Client: Which surface of the target, a YlxP-like protein from Chloroflexota, does this 89-residue minibinder cover?

The target sequence is: MLATLTIHLHLPVCSSLKEKRGRIKPLISRLHREFNISVAEMDLQDKWDEAIITCAMIGNDHAFLQSALQNVAKWVEANWSDGDVWDSKIETIA

The starting binder is: MKIVADFNAKNLAEYAGGEDNDKNAEMGEEIFLEQVKDVEKVSDKSERLAILFVVAAMTEARRTGENITLTVTIDPDTGTVTATLEVTN

Predicted structure:
């Protein structure tokens, strides 16, 4: 099975794309390391104060994937200090 | 566009152009992960999503030691990304 977590992020008081990347890249790298998942910025690359990132995970249990991705979303809300989580959505793909 | 990706330690070594051993499998994984670093530069959103799924399959195959086959299809008319996944011995 494959599942995704898409997170809509807000970056308050962000005034350039360079500053945005400085806040987003460390988050992406840390998610890769902490959860051993694939993750990338998927949309809104041209916006200074918003980002859409998507994480993908494969496993053999739907409930496990849902719970693991919920933990990723909770971790971002609790541990990422460079902005806010506006929304998140988990989808099962296959 | 259709992508078929098979991952295990042996074919990661072959991806690096080497014999089936642990060092070449690690090198194959490193080569593939370097290609993933460029995923944010791909302008087509459907292609970026497809690459993200391929990376997830590689990561799971490396973690579990299982053989994983991922097939990803991008509908050229709608951009819809579909994926099927098979785990074999």
């Amino acid at each position: 099975m494959l599942a995704t977590l898409t997170i809509h992020l807000h970056l308050p008081v962000c005034s350039s794309l360079k500053e945005k990347r400085g806040r987003i890249k460390p988050l992406i790298s840390r998610l890769h390391r902490e959860f051993n998942i694939s993750v990338a910025e998927m949309d809104l690359q041209d916006k200074w104060d918003e980002a859409i990132i998507t994480c993908a995970m494969i496993g053999n249990d739907h409930a496990f994937l849902q719970s693991a991705l919920q933990n990723v979303a909770k971790w971002v809300e609790a541990n990422w200090s460079d902005g806010d989580v506006w929304d998140s959505k988990i989808e099962t793909i296959a | 566009m259709k992508i078929v990706a098979d991952f295990n330690a042996k074919n990661l070594a072959e991806y690096a152009g080497g014999e089936d051993n642990d060092k070449n499998a690690e090198m194959g994984e490193e080569i593939f992960l370097e290609q993933v670093k460029d995923v944010e530069k791909v302008s087509d959103k459907s292609e970026r999503l497809a690459i993200l799924f391929v990376v997830a399959a590689m990561t799971e195959a490396r973690r579990t030691g299982e053989n994983i086959t991922l097939t990803v299809t991008i509908d050229p008319d709608t951009g819809t990304v579909t994926a099927t996944l098979e785990v074999t011995n």

Consultant: It covers a largely nonpolar face of the target's strands and the neighbouring loops, mainly with its third helix. All structures and binding effects described here are computed predictions rather than measurements.

Client: True or false: the first trial, R48M, would boost the binder's affinity.

Consultant: True, predicted affinity goes up, and this becomes the working design. In helix 3, methionine still rests against target M42 but gives up arginine's hydrogen bond to that backbone. The benefit may come from helix 2, where binder N21 and N24 now reach target H32, and binder D22 forms a salt bridge with target K25.

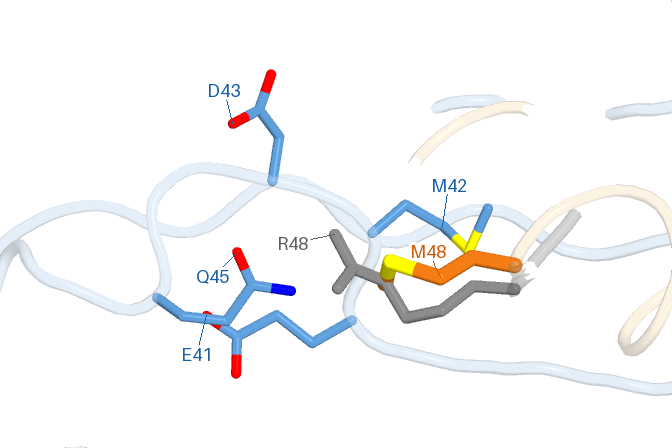
R48M near target E41, M42, D43 and Q45, with the old side chain gray, the new one orange and target residues blue. Each close-up shows one of several predicted models, with close polar atoms joined by dashes; some don't hold up in repeat predictions, and the text doesn't count them.

Client: Do N21H and R63H together weaken binding?

Consultant: No, modelled binding looks unaffected, so neither is kept. Histidine 21 in helix 2 extends its contacts from target H32 to I28 and V39, while position 63 stays against target N36. Binder N24 loses its hydrogen bond to target H32, perhaps offsetting the additions.

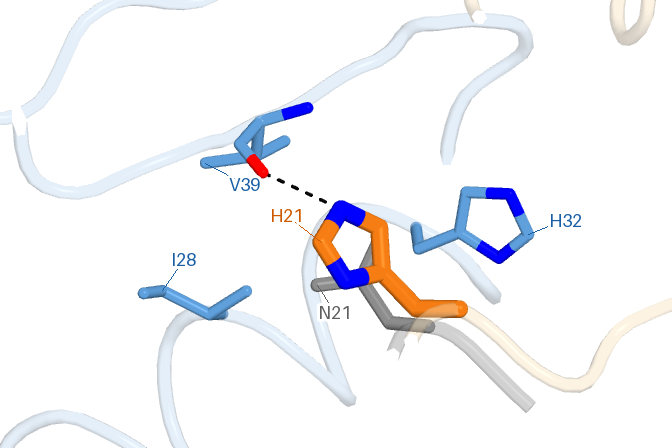
N21H with target I28, H32 and V39.

Client: Is V55T likely to be harmful to binding?

Consultant: No, it is predicted to be neutral, and the working design stands. Threonine resembles valine in shape and meets target S38 from helix 3 just as valine does, so its hydroxyl seems to add little.

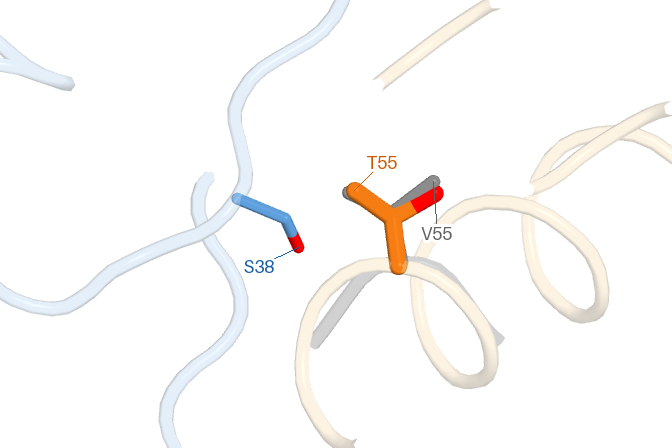
V55T beside target S38.

Client: Do L52F, V81F and L85T leave affinity intact?

Consultant: No, predicted affinity drops sharply, and no reliable bound arrangement emerges. Binder L52 normally nestles among target S38, V39, T54 and A56, where a ring may not fit. In strand 3, V81 grazes target I93 and L85 covers target M1 and I58, so any of the three mutations could contribute.

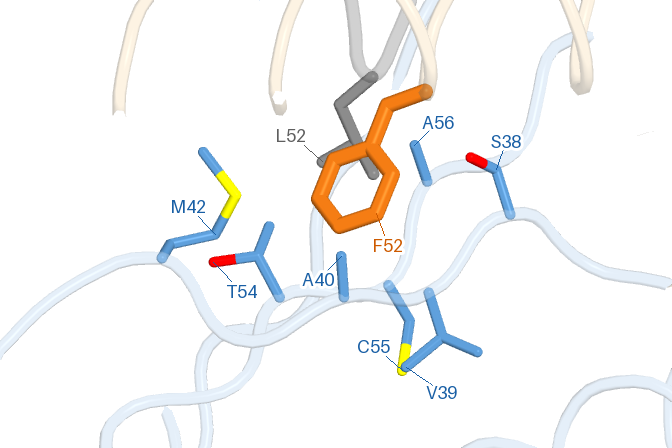
L52F among target S38, V39, A40, M42, T54 and A56.

Client: Is A57E likely to strengthen binding?

Consultant: No, it is expected to weaken it greatly, leaving the binder's placement uncertain. This helix 3 alanine only brushes target I58. Glutamate probably forces both bulk and charge against a nonpolar surface.

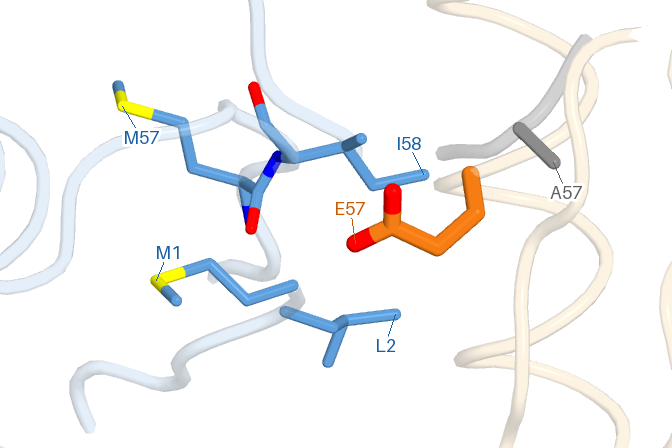
A57E overlaid on the earlier design's pose, near target M1, L2, M57 and I58.

Client: True or false: K45R, A56Y and A83L would boost affinity.

Consultant: False; computed affinity falls steeply, with no dependable complex. Beforehand, binder K45 pairs with target D43, binder A56 lies against target A56 and I58, and binder A83 skims target L2, I93 and A94. Enlarging two alanines may crowd the interface, though this trial cannot apportion blame.

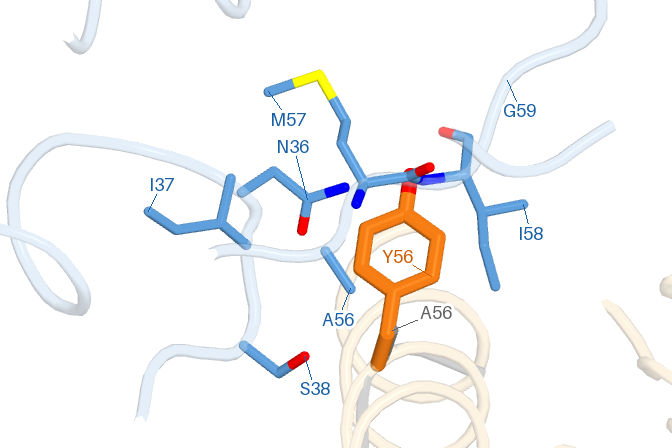
A56Y overlaid on the earlier design's pose, near target S38, A56, M57 and I58.

Client: Does combining E19N with L85P weaken binding?

Consultant: No, it strengthens predicted binding, and both join the working design. Loop position 19 goes from a glancing contact with target H32 to a backbone hydrogen bond with it. Proline keeps leucine's contacts with target M1 and I58. The new bond is a plausible cause, but neither mutation appears alone.

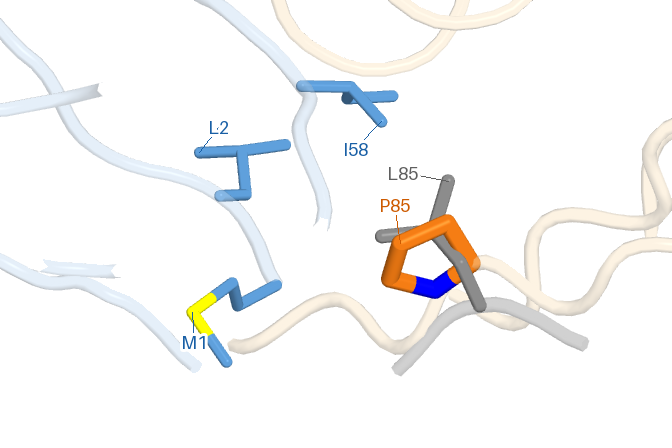
L85P with target M1, L2 and I58.

Client: Are N19Y and M48W likely to be harmful?

Consultant: Yes, the prediction is weaker binding. Tyrosine 19 loses the backbone bond to target H32 and finds no lasting substitute. Tryptophan 48 lies against target M42 as methionine does, so its extra bulk reaches no new partner.

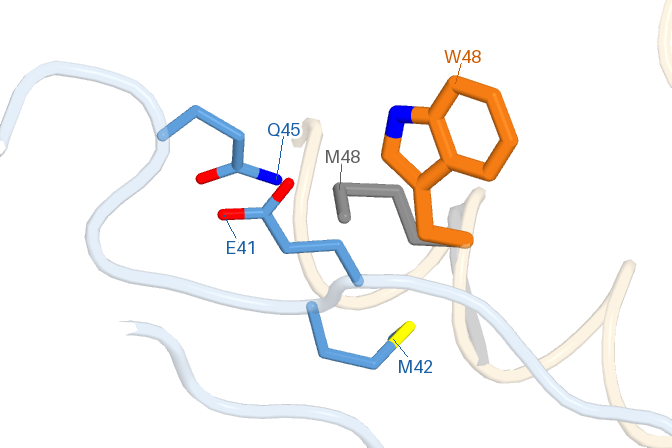
M48W near target E41, M42 and Q45.

Client: Does E60H leave affinity intact?

Consultant: Predicted affinity actually increases, so H60 is carried forward. This helix 3 position loses a hydrogen bond to target N36 but stays on target I58. Meanwhile, binder A56 gains a backbone bond to target S38, and binder R63 bonds to the side chain and backbone of target H32. Removing glutamate may free that nearby arginine or let the helix settle better.

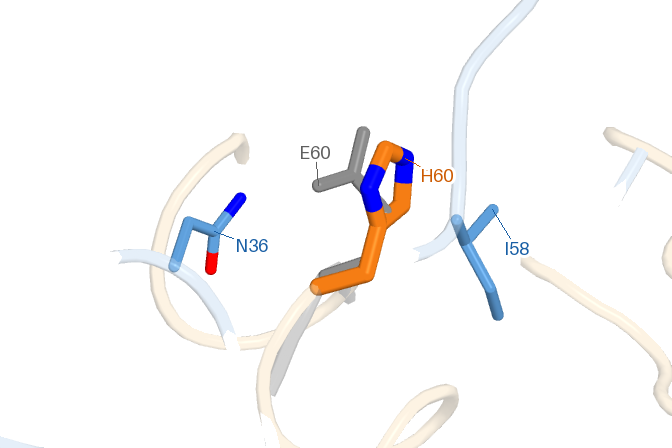
E60H with target N36 and I58.

Client: Is A56Y on its own likely to strengthen binding?

Consultant: No, modelled binding is far weaker, with no convincing docked position. The binder's alanine fits against target A56 and I58 while its backbone bonds to target S38. Such a close approach apparently leaves no room for tyrosine, which could also explain the earlier triple mutation containing it.

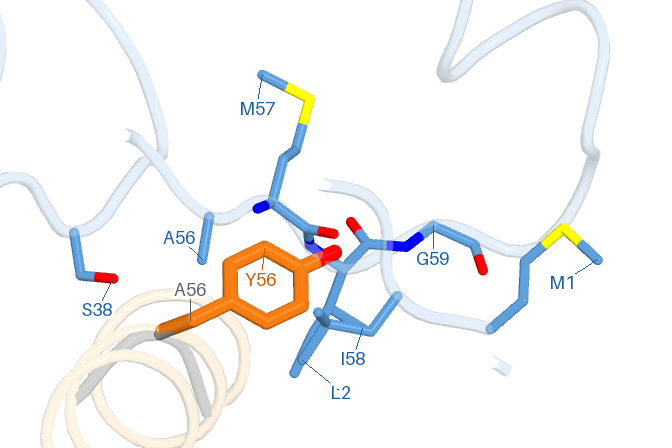
A56Y overlaid on the earlier design's pose, among target M1, L2, S38, A56 and I58.

Client: True or false: A83F would boost affinity.

Consultant: False; predicted affinity goes far down, and the complex becomes uncertain. From strand 3, alanine makes only faint contact with target L2, I93 and A94. That may look like space to fill, but it seems too tight for a ring.

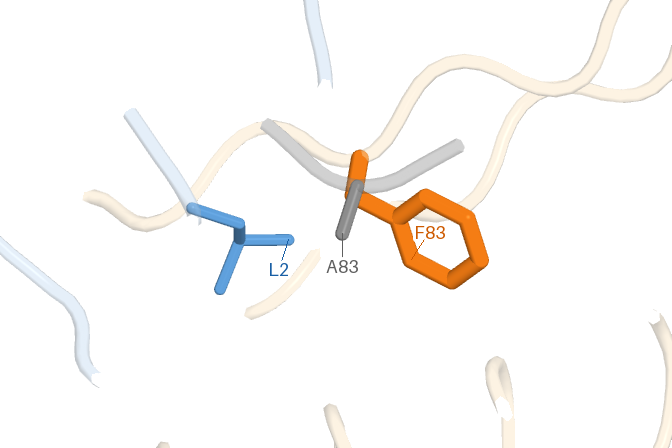
A83F beside target L2.

Client: Do N21M and T59N weaken binding?

Consultant: Yes, in the prediction they do. Methionine stays on target H32, but its side chain cannot replace asparagine's hydrogen bond to the target V39 backbone. Asparagine 59 meets target N36 more loosely than threonine does. Binder D22 also loses its salt bridge, although binder K45 gains one with target D43. Either mutation could be responsible.

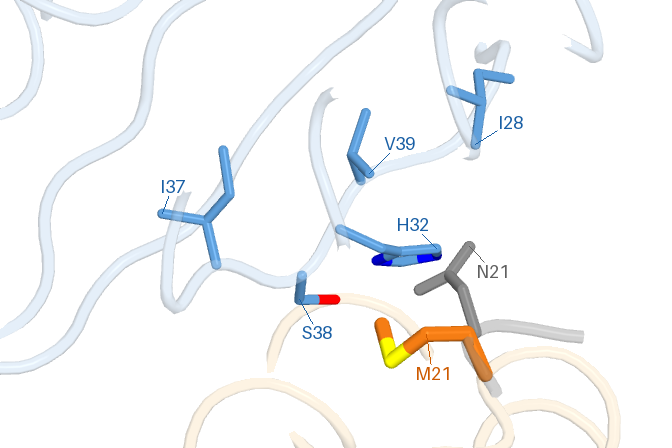
N21M near target I28, H32, I37, S38 and V39.

Client: Are N11E, K45R and M48R likely to be harmful?

Consultant: No, they are predicted to be beneficial, and all three enter the working design. Arginine 48 restores the hydrogen bond to the target M42 backbone, and binder L52 now reaches that residue too. Position 45 remains marginal, and position 11 in helix 1 has no stable target contact. Since removing R48 helps in the first trial, its value may depend on its surroundings, or the other mutations may supply the gain.

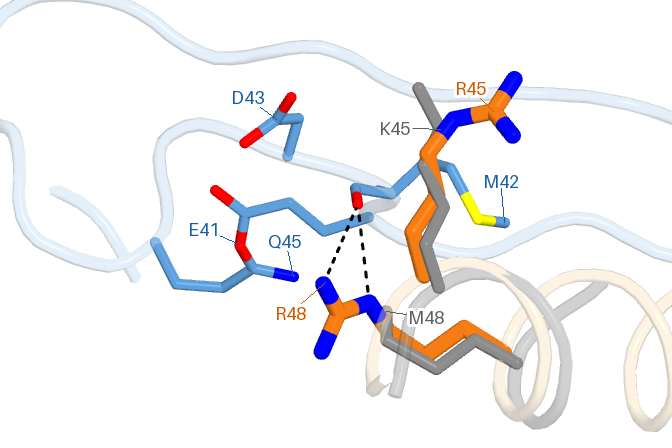
M48R and K45R with target E41, M42, D43 and Q45.

Client: Does L52Q leave affinity intact?

Consultant: No, computed affinity drops a long way. Glutamine keeps the backbone bond to target S38 and adds a bond to the target T54 backbone, but loses leucine's packing against target S38, V39, A40 and A56. One more hydrogen bond apparently cannot repay the loss of a snug nonpolar fit.

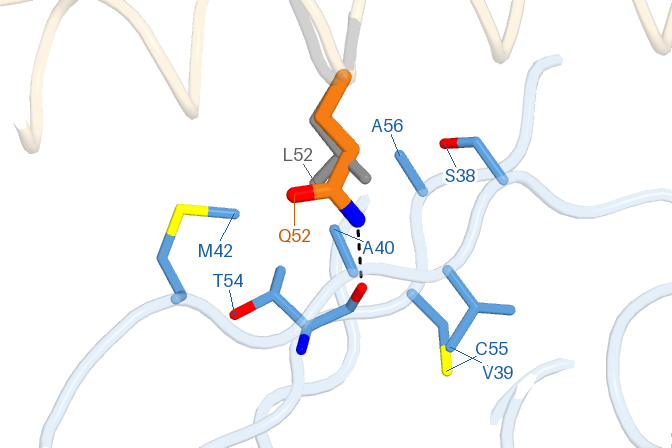
L52Q among target S38, V39, A40, M42, T54 and A56.

Client: Are D22G and F53N likely to strengthen binding?

Consultant: No, they are expected to weaken it severely, and no trustworthy complex results. Glycine removes the charge that pairs with target K25 and may loosen helix 2. Asparagine replaces the ring covering target L2, T4, A56 and I93. Both losses could matter.

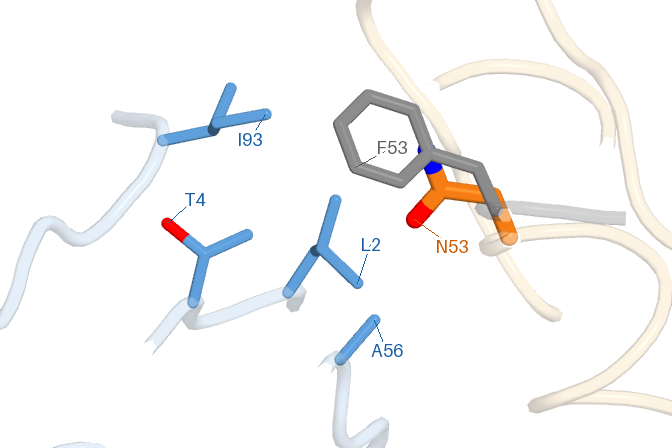
F53N with target L2, T4, A56 and I93.

Client: True or false: N19T with T59K would boost affinity.

Consultant: False; predicted affinity is much lower. Lysine leaves target N36 to hydrogen-bond with target H32 and the I37 backbone, while binder positions 19 and 63 lose their bonds to H32. Lysine may displace better partners, though the loop mutation could also be at fault.

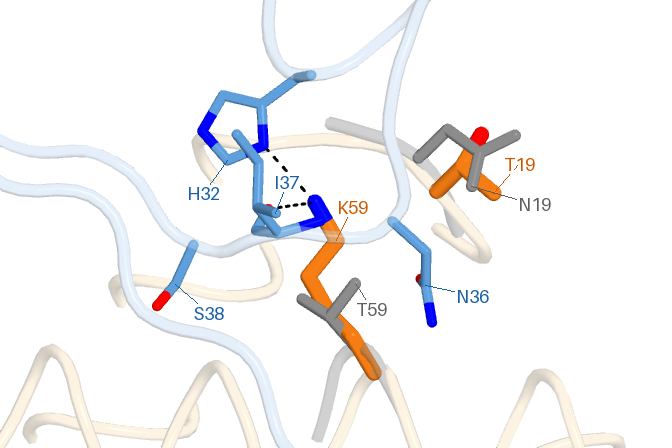
T59K and N19T near target H32, N36, I37 and S38.

Client: Do L52M, F53E and H60F weaken binding?

Consultant: Yes, modelled binding is far weaker, and the binder cannot be placed reliably. All three positions normally press on the target's strands. Putting a charge where F53 covers target L2 and I93 is a likely cost, but the effects of replacing L52 and H60 cannot be separated from it.

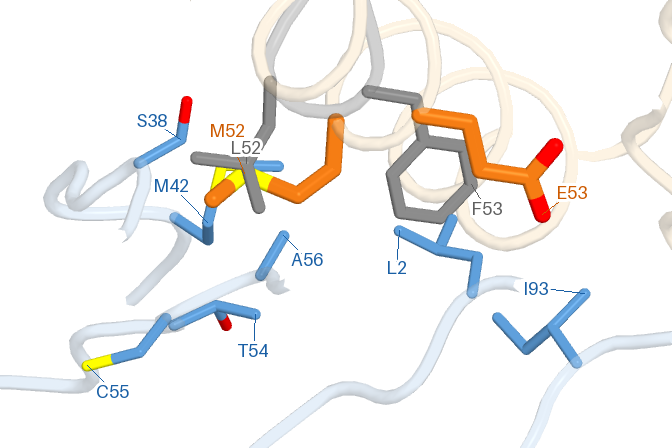
L52M and F53E with target L2, S38, M42, T54, A56 and I93.

Client: Are N19E, L49E and V54L likely to be harmful?

Consultant: No, the set is predicted to be neutral and is not adopted. Glutamate 19 loses the backbone bond to target H32, which suggests that bond is dispensable here. Glutamate 49 still leans on target M42, presumably through its carbon stem, and position 54 has no persistent target contact either way.

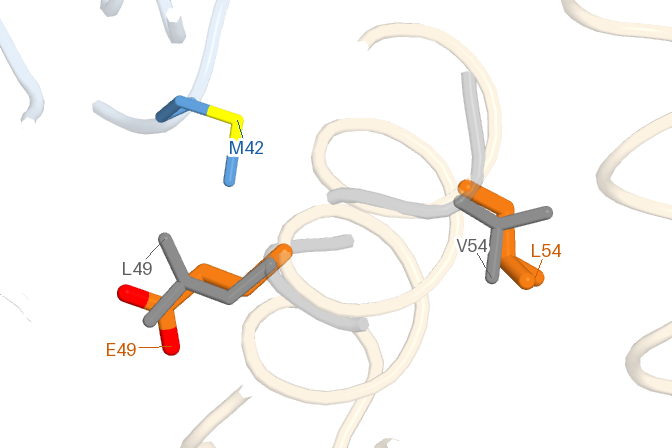
L49E and V54L with target M42.

Client: Which design ranks best overall?

Consultant: The one carrying N11E, E19N, K45R, E60H and L85P. Its predicted binding is far better than the start's, and its interface is modelled with confidence.

Its sequence is: MKIVADFNAKELAEYAGGNDNDKNAEMGEEIFLEQVKDVEKVSDRSERLAILFVVAAMTHARRTGENITLTVTIDPDTGTVTATPEVTN

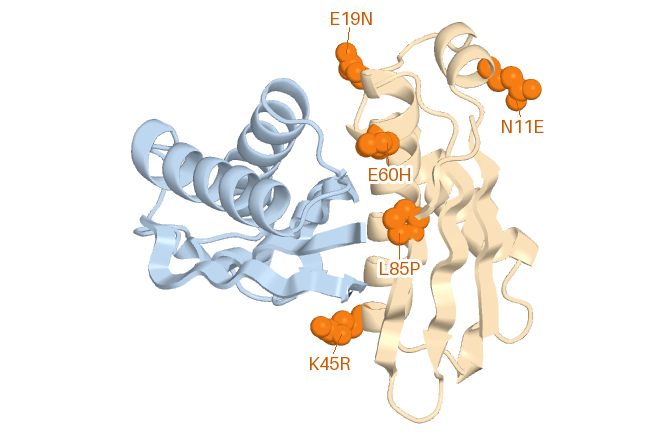
The whole final complex, with the target pale blue, the binder pale orange and side chains that differ from the start as orange spheres.

Client: So what does this target want from a binder?

Consultant: The predictions favor a closely fitting nonpolar core on helix 3. Leucine 52 spans the target's strands around S38, M42 and T54, phenylalanine 53 covers target L2 and I93, and a small alanine at 56 sits close to target I58.

Around that core, they favor histidine over glutamate at binder position 60. The best design also surrounds target H32 with N19, N21 and R63, pairs D22 with target K25, and sets T59 against target N36 and P85 against target M1 and I58, though their individual worth is less certain. Binder position 48 can meet target M42 with arginine or methionine, depending on context, and positions 49 and 55 appear to tolerate some polarity.

They argue against aromatic bulk at binder positions 56 and 83, glutamate at 57, and polar replacements at 52 and probably 53. Above all, they disfavor trading the core's packing for an extra hydrogen bond.